The target was a bacterial NADPH-dependent FMN reductase.

Target sequence: MTLKLNIIVASTRPGRQGPAVGDWFEEYARGHGAFEPVLLDLAKVGLPLYDEPRHPAMQQYEHEHTKRWAKSVAAGDAVVLVTPEYNHTMPPSLVNALDFVYKEWNYKPVGIVSYGGVSGGLRAAQTAREMAATLKMMPIPEGVPIPNFAQSIEEGRFKSNELIDASAKSMLDELAKWAKALKPLREPARTPEPAAA

Starting minibinder sequence: RPLTLLDRVIYRLYALVSRYRSRNRRTLLRFFDVMSEVDRNAGDDRAAARELGRRLRRIADEDGVDAAELRAYLAELEQ

Modelled complex:
Amino acid sequence: MTLKLNIIVASTRPGRQGPAVGDWFEEYARGHGAFEPVLLDLAKVGLPLYDEPRHPAMQQYEHEHTKRWAKSVAAGDAVVLVTPEYNHTMPPSLVNALDFVYKEWNYKPVGIVSYGGVSGGLRAAQTAREMAATLKMMPIPEGVPIPNFAQSIEEGRFKSNELIDASAKSMLDELAKWAKALKPLREPARTPEPAAA
Amino acid sequence: RPLTLLDRVIYRLYALVSRYRSRNRRTLLRFFDVMSEVDRNAGDDRAAARELGRRLRRIADEDGVDAAELRAYLAELEQ
């Protein structure tokens, strides 16, 4: 049974280069083979600023955009966040997407492909890990930092190297371990049989 | 261009810093500034790697960084 990986491209601004990083990572993940990747580009998902009247844990979503997002999130066994660092944190689009649903995140490992200038997006990655933990996700320590990422963009494509690829392999290997271990926790609870056997 | 020794050292440092949970974001900026400066000014990669080890360890000591894997690597670089 093939595990499913949701790759979330966080940036939405005009002129963003997040799709280049996301496209590279989707291709890398497919070649790695532990997961079937699905790319979820937040600019195309098109969530408005959070507009649900009820607590997301109730799963009583009013809006169709929320129901579609919930279905997309629920389908994954693991998550990779592909995120820039805006003002030392993750972009508001990512915060918004994380806020929209709750139980659909639960018991899924999350890894972070972060990019930026000198920081490699690592401050955004720290903030994203902190928020992921509140959603009952498992933020793994293995990540893919991409410092000075503009130097890796050629003709609109992300050009990786052996060091970035090694980080991606390490992250995917660890995500696969956690995804297998956590998946039973997301299946409907089986009432333990009384000691009648 | 082909990846140099210094390229590998610097990326390993980014990877190790990514695992360190910092209570002080200024410490991260100090690390990044030193890494960027040494990378720009490097003539001899081994000498640059030792300089990274010394300067980042000094920051770690001053700021009370207790990240064992990072510190072990900094000590390795200093040799």

All structures and outcomes below came from computational prediction and scoring of the interface, and none was confirmed by experiment.

## Trial 1: S18M

The change S18M was predicted to destabilize the complex. In the starting design, S18 in binder helix 1 lay against target L122, whereas the methionine variant could not be placed on the target with confidence. The site may have had too little room for a long side chain. The starting design remained the template.

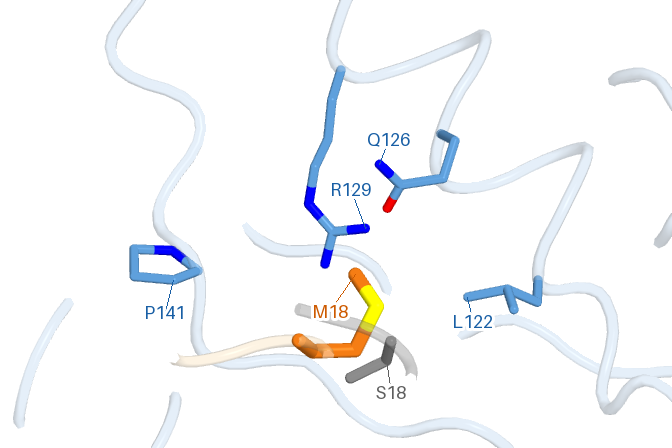
S18M is shown with the old side chain in gray, the new one in orange and target L122, Q126, R129 and P141 in blue. Throughout, dashed lines are the polar contacts of just the one model drawn; the text follows the consensus of the predictions, so the two can differ.

## Trial 2: Y11S

Y11S, also in helix 1, was inferior by the score. The tyrosine had rested against target P145, L163, I164 and S167, with hydrogen bonds to S167 and the P145 backbone. Serine gave no reliable binding mode, probably because so small a residue could not cover this largely nonpolar patch. The template kept Y11.

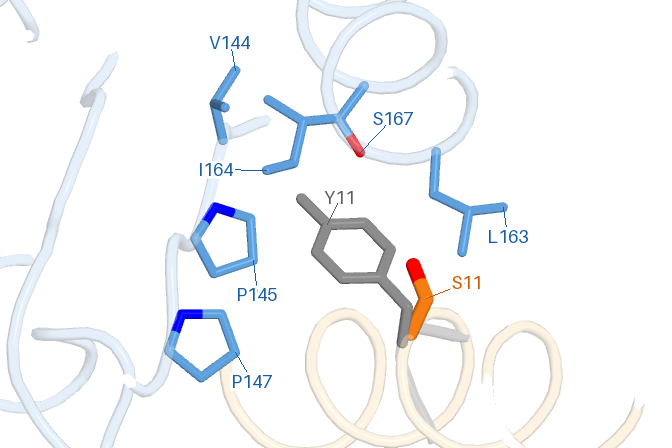
The Y11S variant is overlaid on the template's pose, near target P145, L163, I164 and S167.

## Trial 3: F32I

With F32I in helix 2, the modelled interface improved. Phenylalanine had contacted target V118, S119 and L122; isoleucine retained the latter two and exchanged V118 for R123. Elsewhere, binder R1 gained a hydrogen bond to target Q151, and binder I10 and Y14 reached target P147 and G120, respectively. Binder L3 lost contact with target E162, and binder Y11 lost its packing and hydrogen bond with target P145. The smaller, branched side chain may have let the whole binder settle differently. This variant became the template.

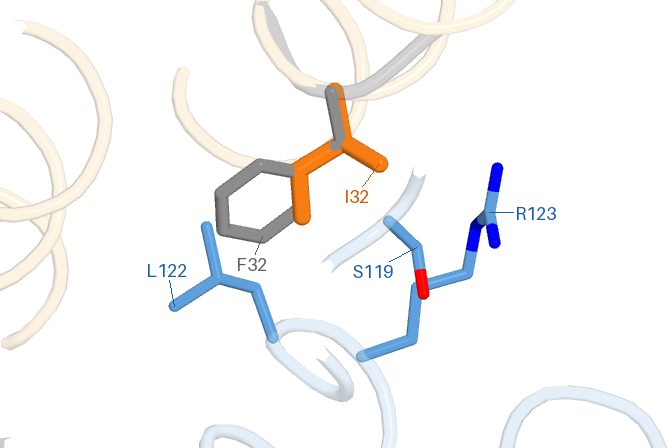
F32I is shown beside target S119, L122 and R123, with the earlier binder overlaid on the new pose.

## Trial 4: I32Y

I32Y was predicted to destabilize the complex severely. Isoleucine had fitted against target S119, L122 and R123, but with tyrosine the binder's placement became uncertain. Together with the phenylalanine result, this suggested that the site preferred a compact aliphatic group to a ring, and that an added hydroxyl was harder still to accommodate. I32 was retained.

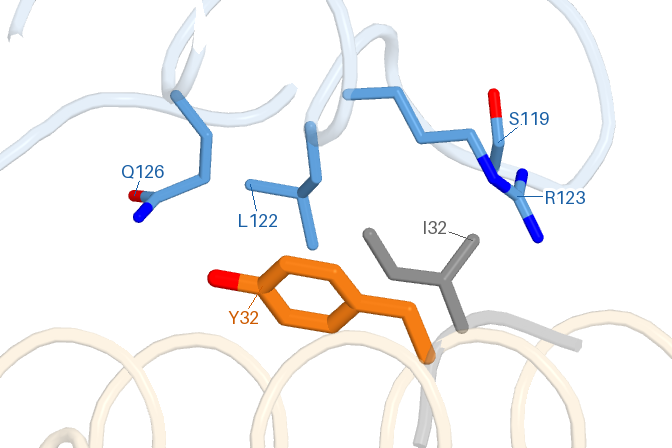
I32Y is shown with target S119, L122, R123 and Q126.

## Trial 5: S36E

The helix 2 change S36E was superior by the score. Serine had only grazed target V118, S119 and R123, while glutamate packed against V118 and formed a salt bridge with R123. Its greater reach and negative charge plausibly suited this basic spot, outweighing a lost contact between binder Y14 and target G120. S36E was carried forward with F32I.

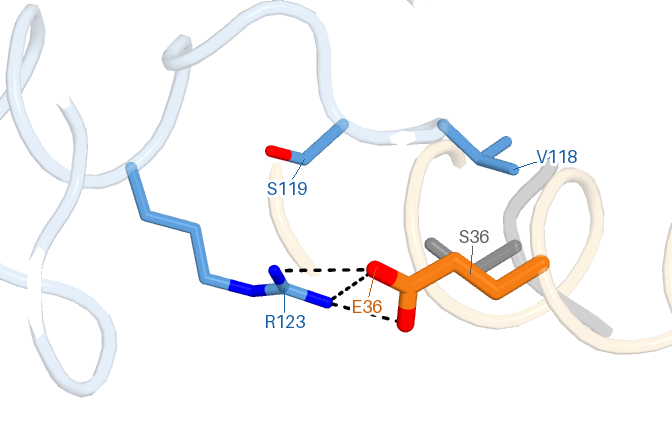
S36E appears alongside target V118, S119 and R123.

## Trial 6: L29I

The modelled interface deteriorated with L29I. Leucine at this helix 2 position had lain against target R123, which isoleucine scarcely reached. Because the two are isomers, shape was the likely cause: isoleucine branches closer to the backbone and carries less bulk at its tip. The change was not kept.

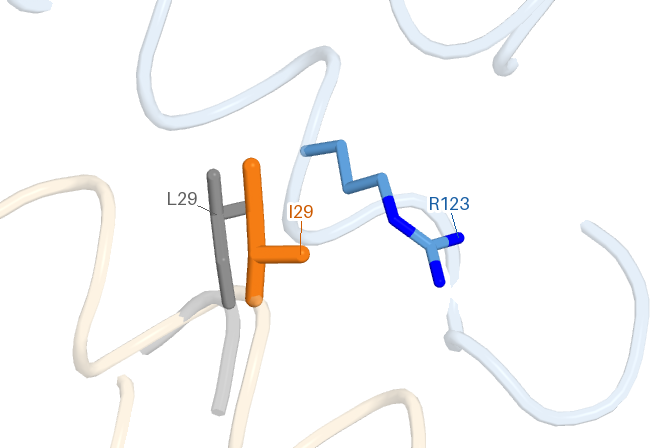
L29I is shown next to target R123.

## Trial 7: R8D

By the score, R8D was far inferior to the template. R8 in helix 1 had formed a salt bridge with target E162 and leaned on target L163. Aspartate made only marginal contact with L163, and binder I32 also lost its contact with target S119. A short acidic side chain probably both gave up packing and repelled E162. R8 stayed in place.

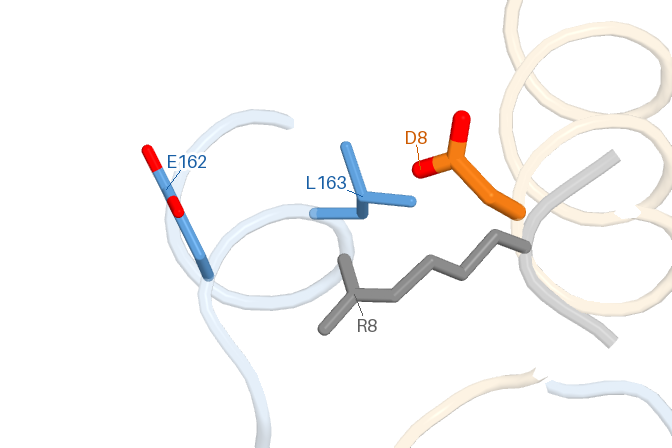
R8D is shown with target E162 and L163.

## Trial 8: R25M

R25M, in helix 2, caused the modelled interface to deteriorate sharply. Arginine had packed against target Q126, hydrogen-bonded to T127 and paired with the charge of E130. Methionine preserved only the Q126 contact, which implied that the charged, hydrogen-bonding tip of arginine mattered more than its aliphatic stem. The template was unchanged.

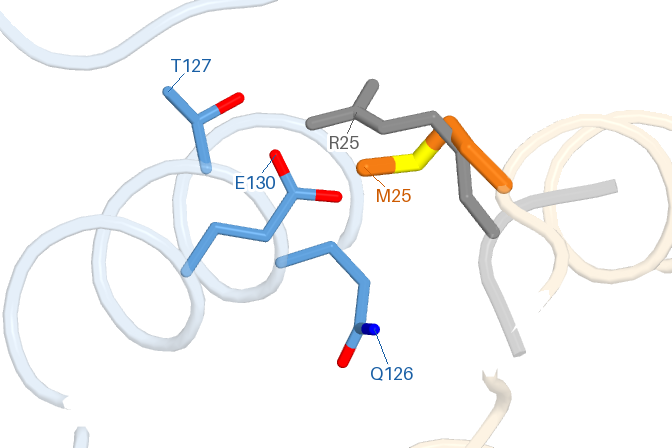
R25M appears with target Q126, T127 and E130.

## Trial 9: R8F

R8F was predicted to destabilize the complex. Phenylalanine maintained the contact with target L163 but could not replace the salt bridge to target E162. The penalty was smaller than for aspartate, consistent with a residue that kept some packing and introduced no like charge. Arginine, the best of the three, was retained.

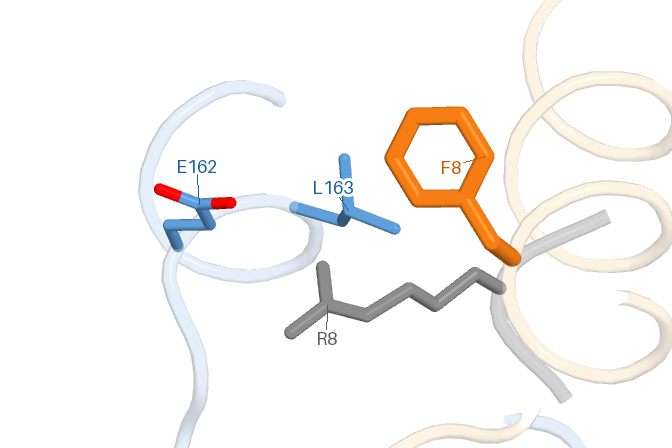
R8F is shown beside target E162 and L163.

## Trial 10: Y14A

With Y14A in helix 1, the modelled interface improved greatly. Tyrosine had touched target V118, S119, L122, P145 and P147 and hydrogen-bonded to the V118 backbone; alanine contacted only the two prolines. However, binder I10 gained packing against target V118, and binder Y11 gained a hydrogen bond to the backbone of target P147. Despite its many contacts, the large ring may have kept the helix from seating well. Y14A joined the template.

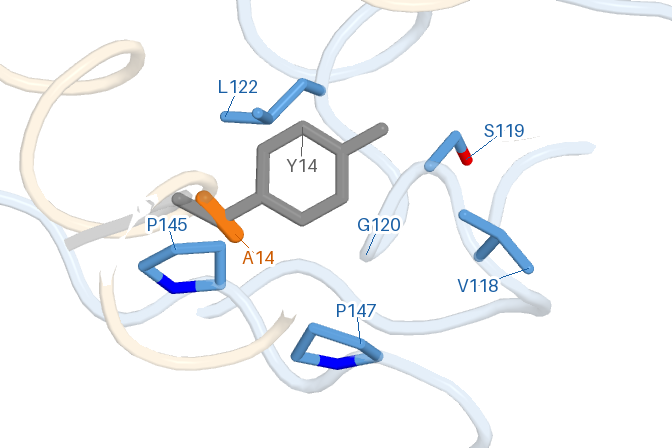
Y14A is shown among target V118, S119, G120, L122, P145 and P147.

## Trial 11: R21L

R21L, in the loop after helix 1, was predicted to stabilize the complex. Neither side chain engaged the target much: arginine brushed R129 and leucine brushed Q126. Nearby, binder S18 gained hydrogen bonds to target R129 and the P141 backbone, and the backbone of binder S22 gained one to target Q126. Binder R25 lost its hydrogen bond to target T127, and binder L28 its contact with Q126. The benefit therefore seemed indirect, perhaps arising from the removal of a positive charge near R129. The change was carried forward.

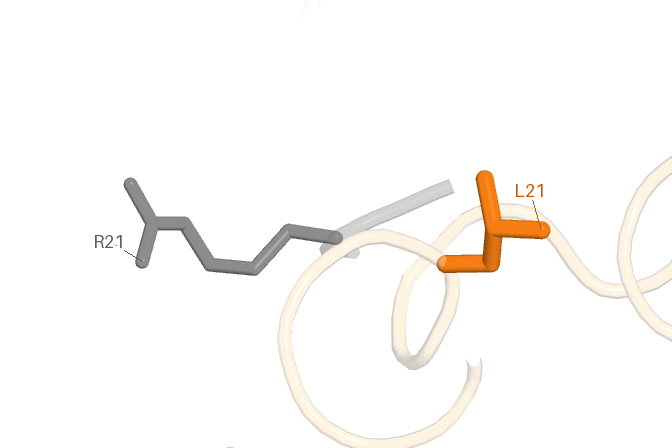
R21L is shown with the earlier binder overlaid on the new pose and no target residue near enough to draw.

## Trial 12: D33S

D33S was about level with the template by the score. Aspartate in helix 2 had formed a salt bridge with target R123, whereas serine made no consistent contact with the target. The bridge appeared dispensable, possibly because binder E36 also paired with R123. The template kept D33.

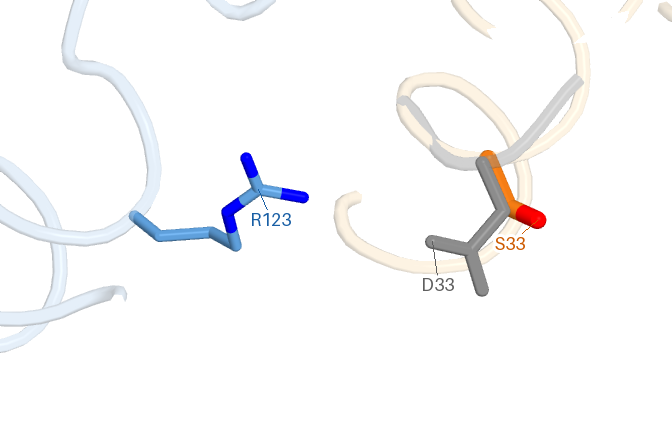
D33S is shown with target R123.

## Trial 13: D33G

D33G left the predicted stability of the complex essentially unchanged. Glycine also gave up the salt bridge to target R123 and made no lasting contact in its place. Although glycine generally weakens helices, it was tolerated here, supporting the inference that this side chain contributed little. It was not adopted.

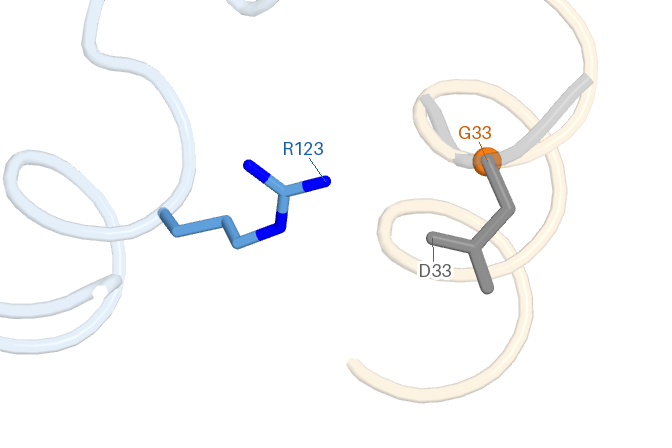
D33G appears next to target R123.

## Trial 14: Y11F

The modelled interface neither improved nor deteriorated appreciably with Y11F. Phenylalanine preserved packing against target P147, L163 and I164 but lacked the hydrogen bonds to target S152 and the P147 backbone. Binder R8 also lost contact with L163. Set against the serine result, this pointed to the ring as the important part of Y11, with the hydroxyl adding little. Tyrosine was retained.

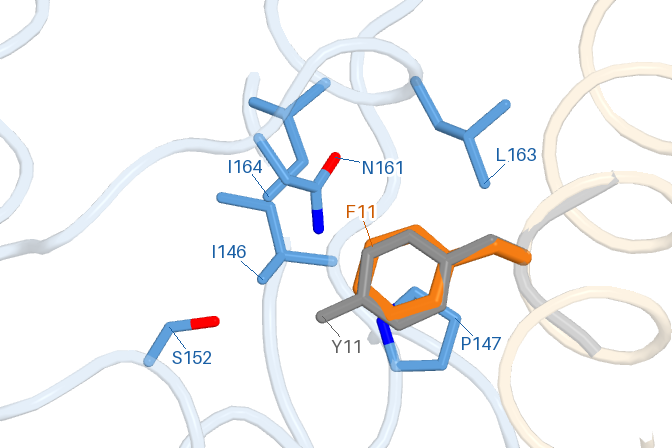
Y11F is shown near target P147, S152, L163 and I164.

## Trial 15: R1H

R1H made no appreciable difference to the score. At the binder's N terminus, arginine and histidine both made only glancing contact with target E154, so the position was probably peripheral. The template stayed as it was.

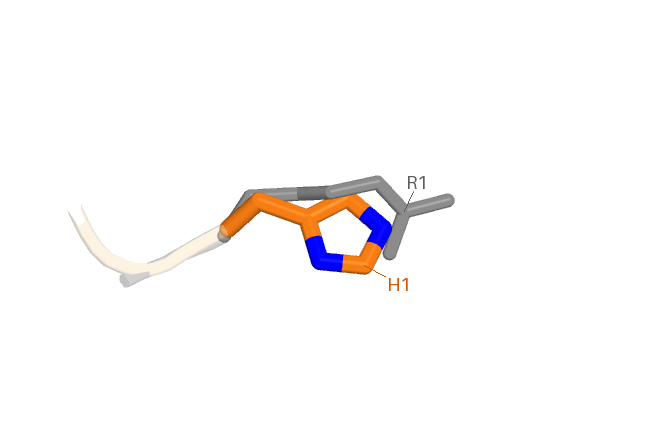
R1H is shown with no target residue within drawing range.

## Trial 16: A15M

A15M, in helix 1, was predicted to be roughly neutral. Like alanine, methionine only skimmed target P145 and S167, so the added bulk brought no firm packing. Salt bridges from binder R8 to target E162 and from binder R19 to target E142 were lost, and the contacts did not explain why this carried no clear cost. The change was not kept.

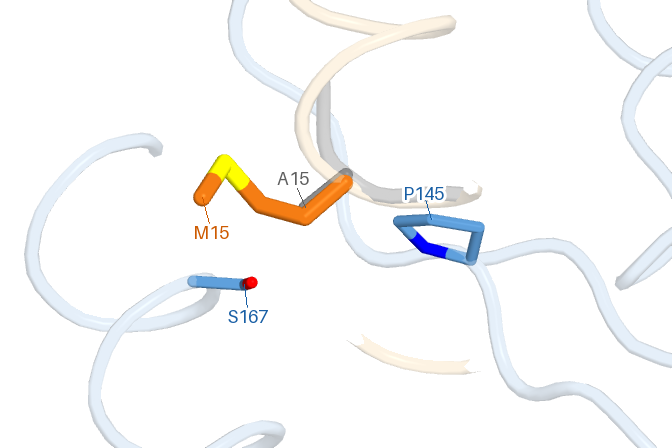
A15M is shown with target P145 and S167.

## Best design

The best design carried Y14A+R21L+F32I+S36E. It was far superior to the starting design by the score, and its interface was predicted with confidence.

Final sequence: RPLTLLDRVIYRLAALVSRYLSRNRRTLLRFIDVMEEVDRNAGDDRAAARELGRRLRRIADEDGVDAAELRAYLAELEQ

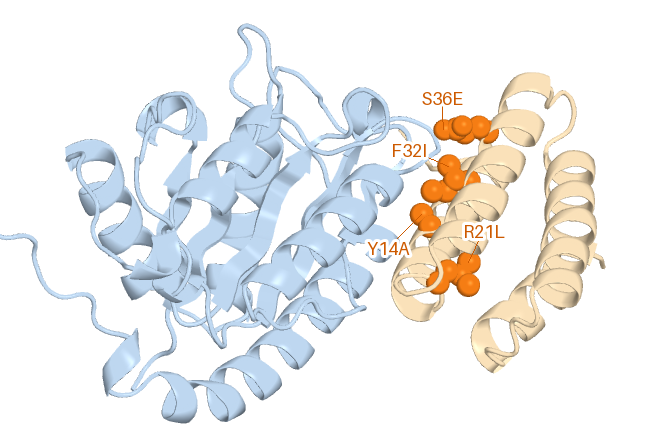
The final complex is shown with the target in pale blue, the binder in pale orange and the side chains that differ from the start as orange spheres.

## What the predictions favored

On binder helix 1, the predictions favored an aromatic ring at position 11, with or without a hydroxyl, over target P147, L163 and I164. Position 14 did much better with alanine than tyrosine against target P145 and P147. Small, polar serine suited position 18, near target R129 and P141, and arginine suited position 8, beside target E162 and L163. In the binder's loop, leucine was preferred to arginine at position 21, apparently through its effect on neighboring residues.

On helix 2, the predictions favored arginine at position 25, facing target E130. Target R123 was best surrounded by leucine at binder position 29, a compact aliphatic side chain at 32 and glutamate at 36. Binder positions 1, 15 and 33 tolerated the changes tried.

The choices to avoid in the binder, by these predictions, were bulky side chains at 14 and 18, aromatic rings at 32, serine at 11, isoleucine at 29, and acidic or nonpolar replacements for the arginines that faced the target's glutamates from positions 8 and 25.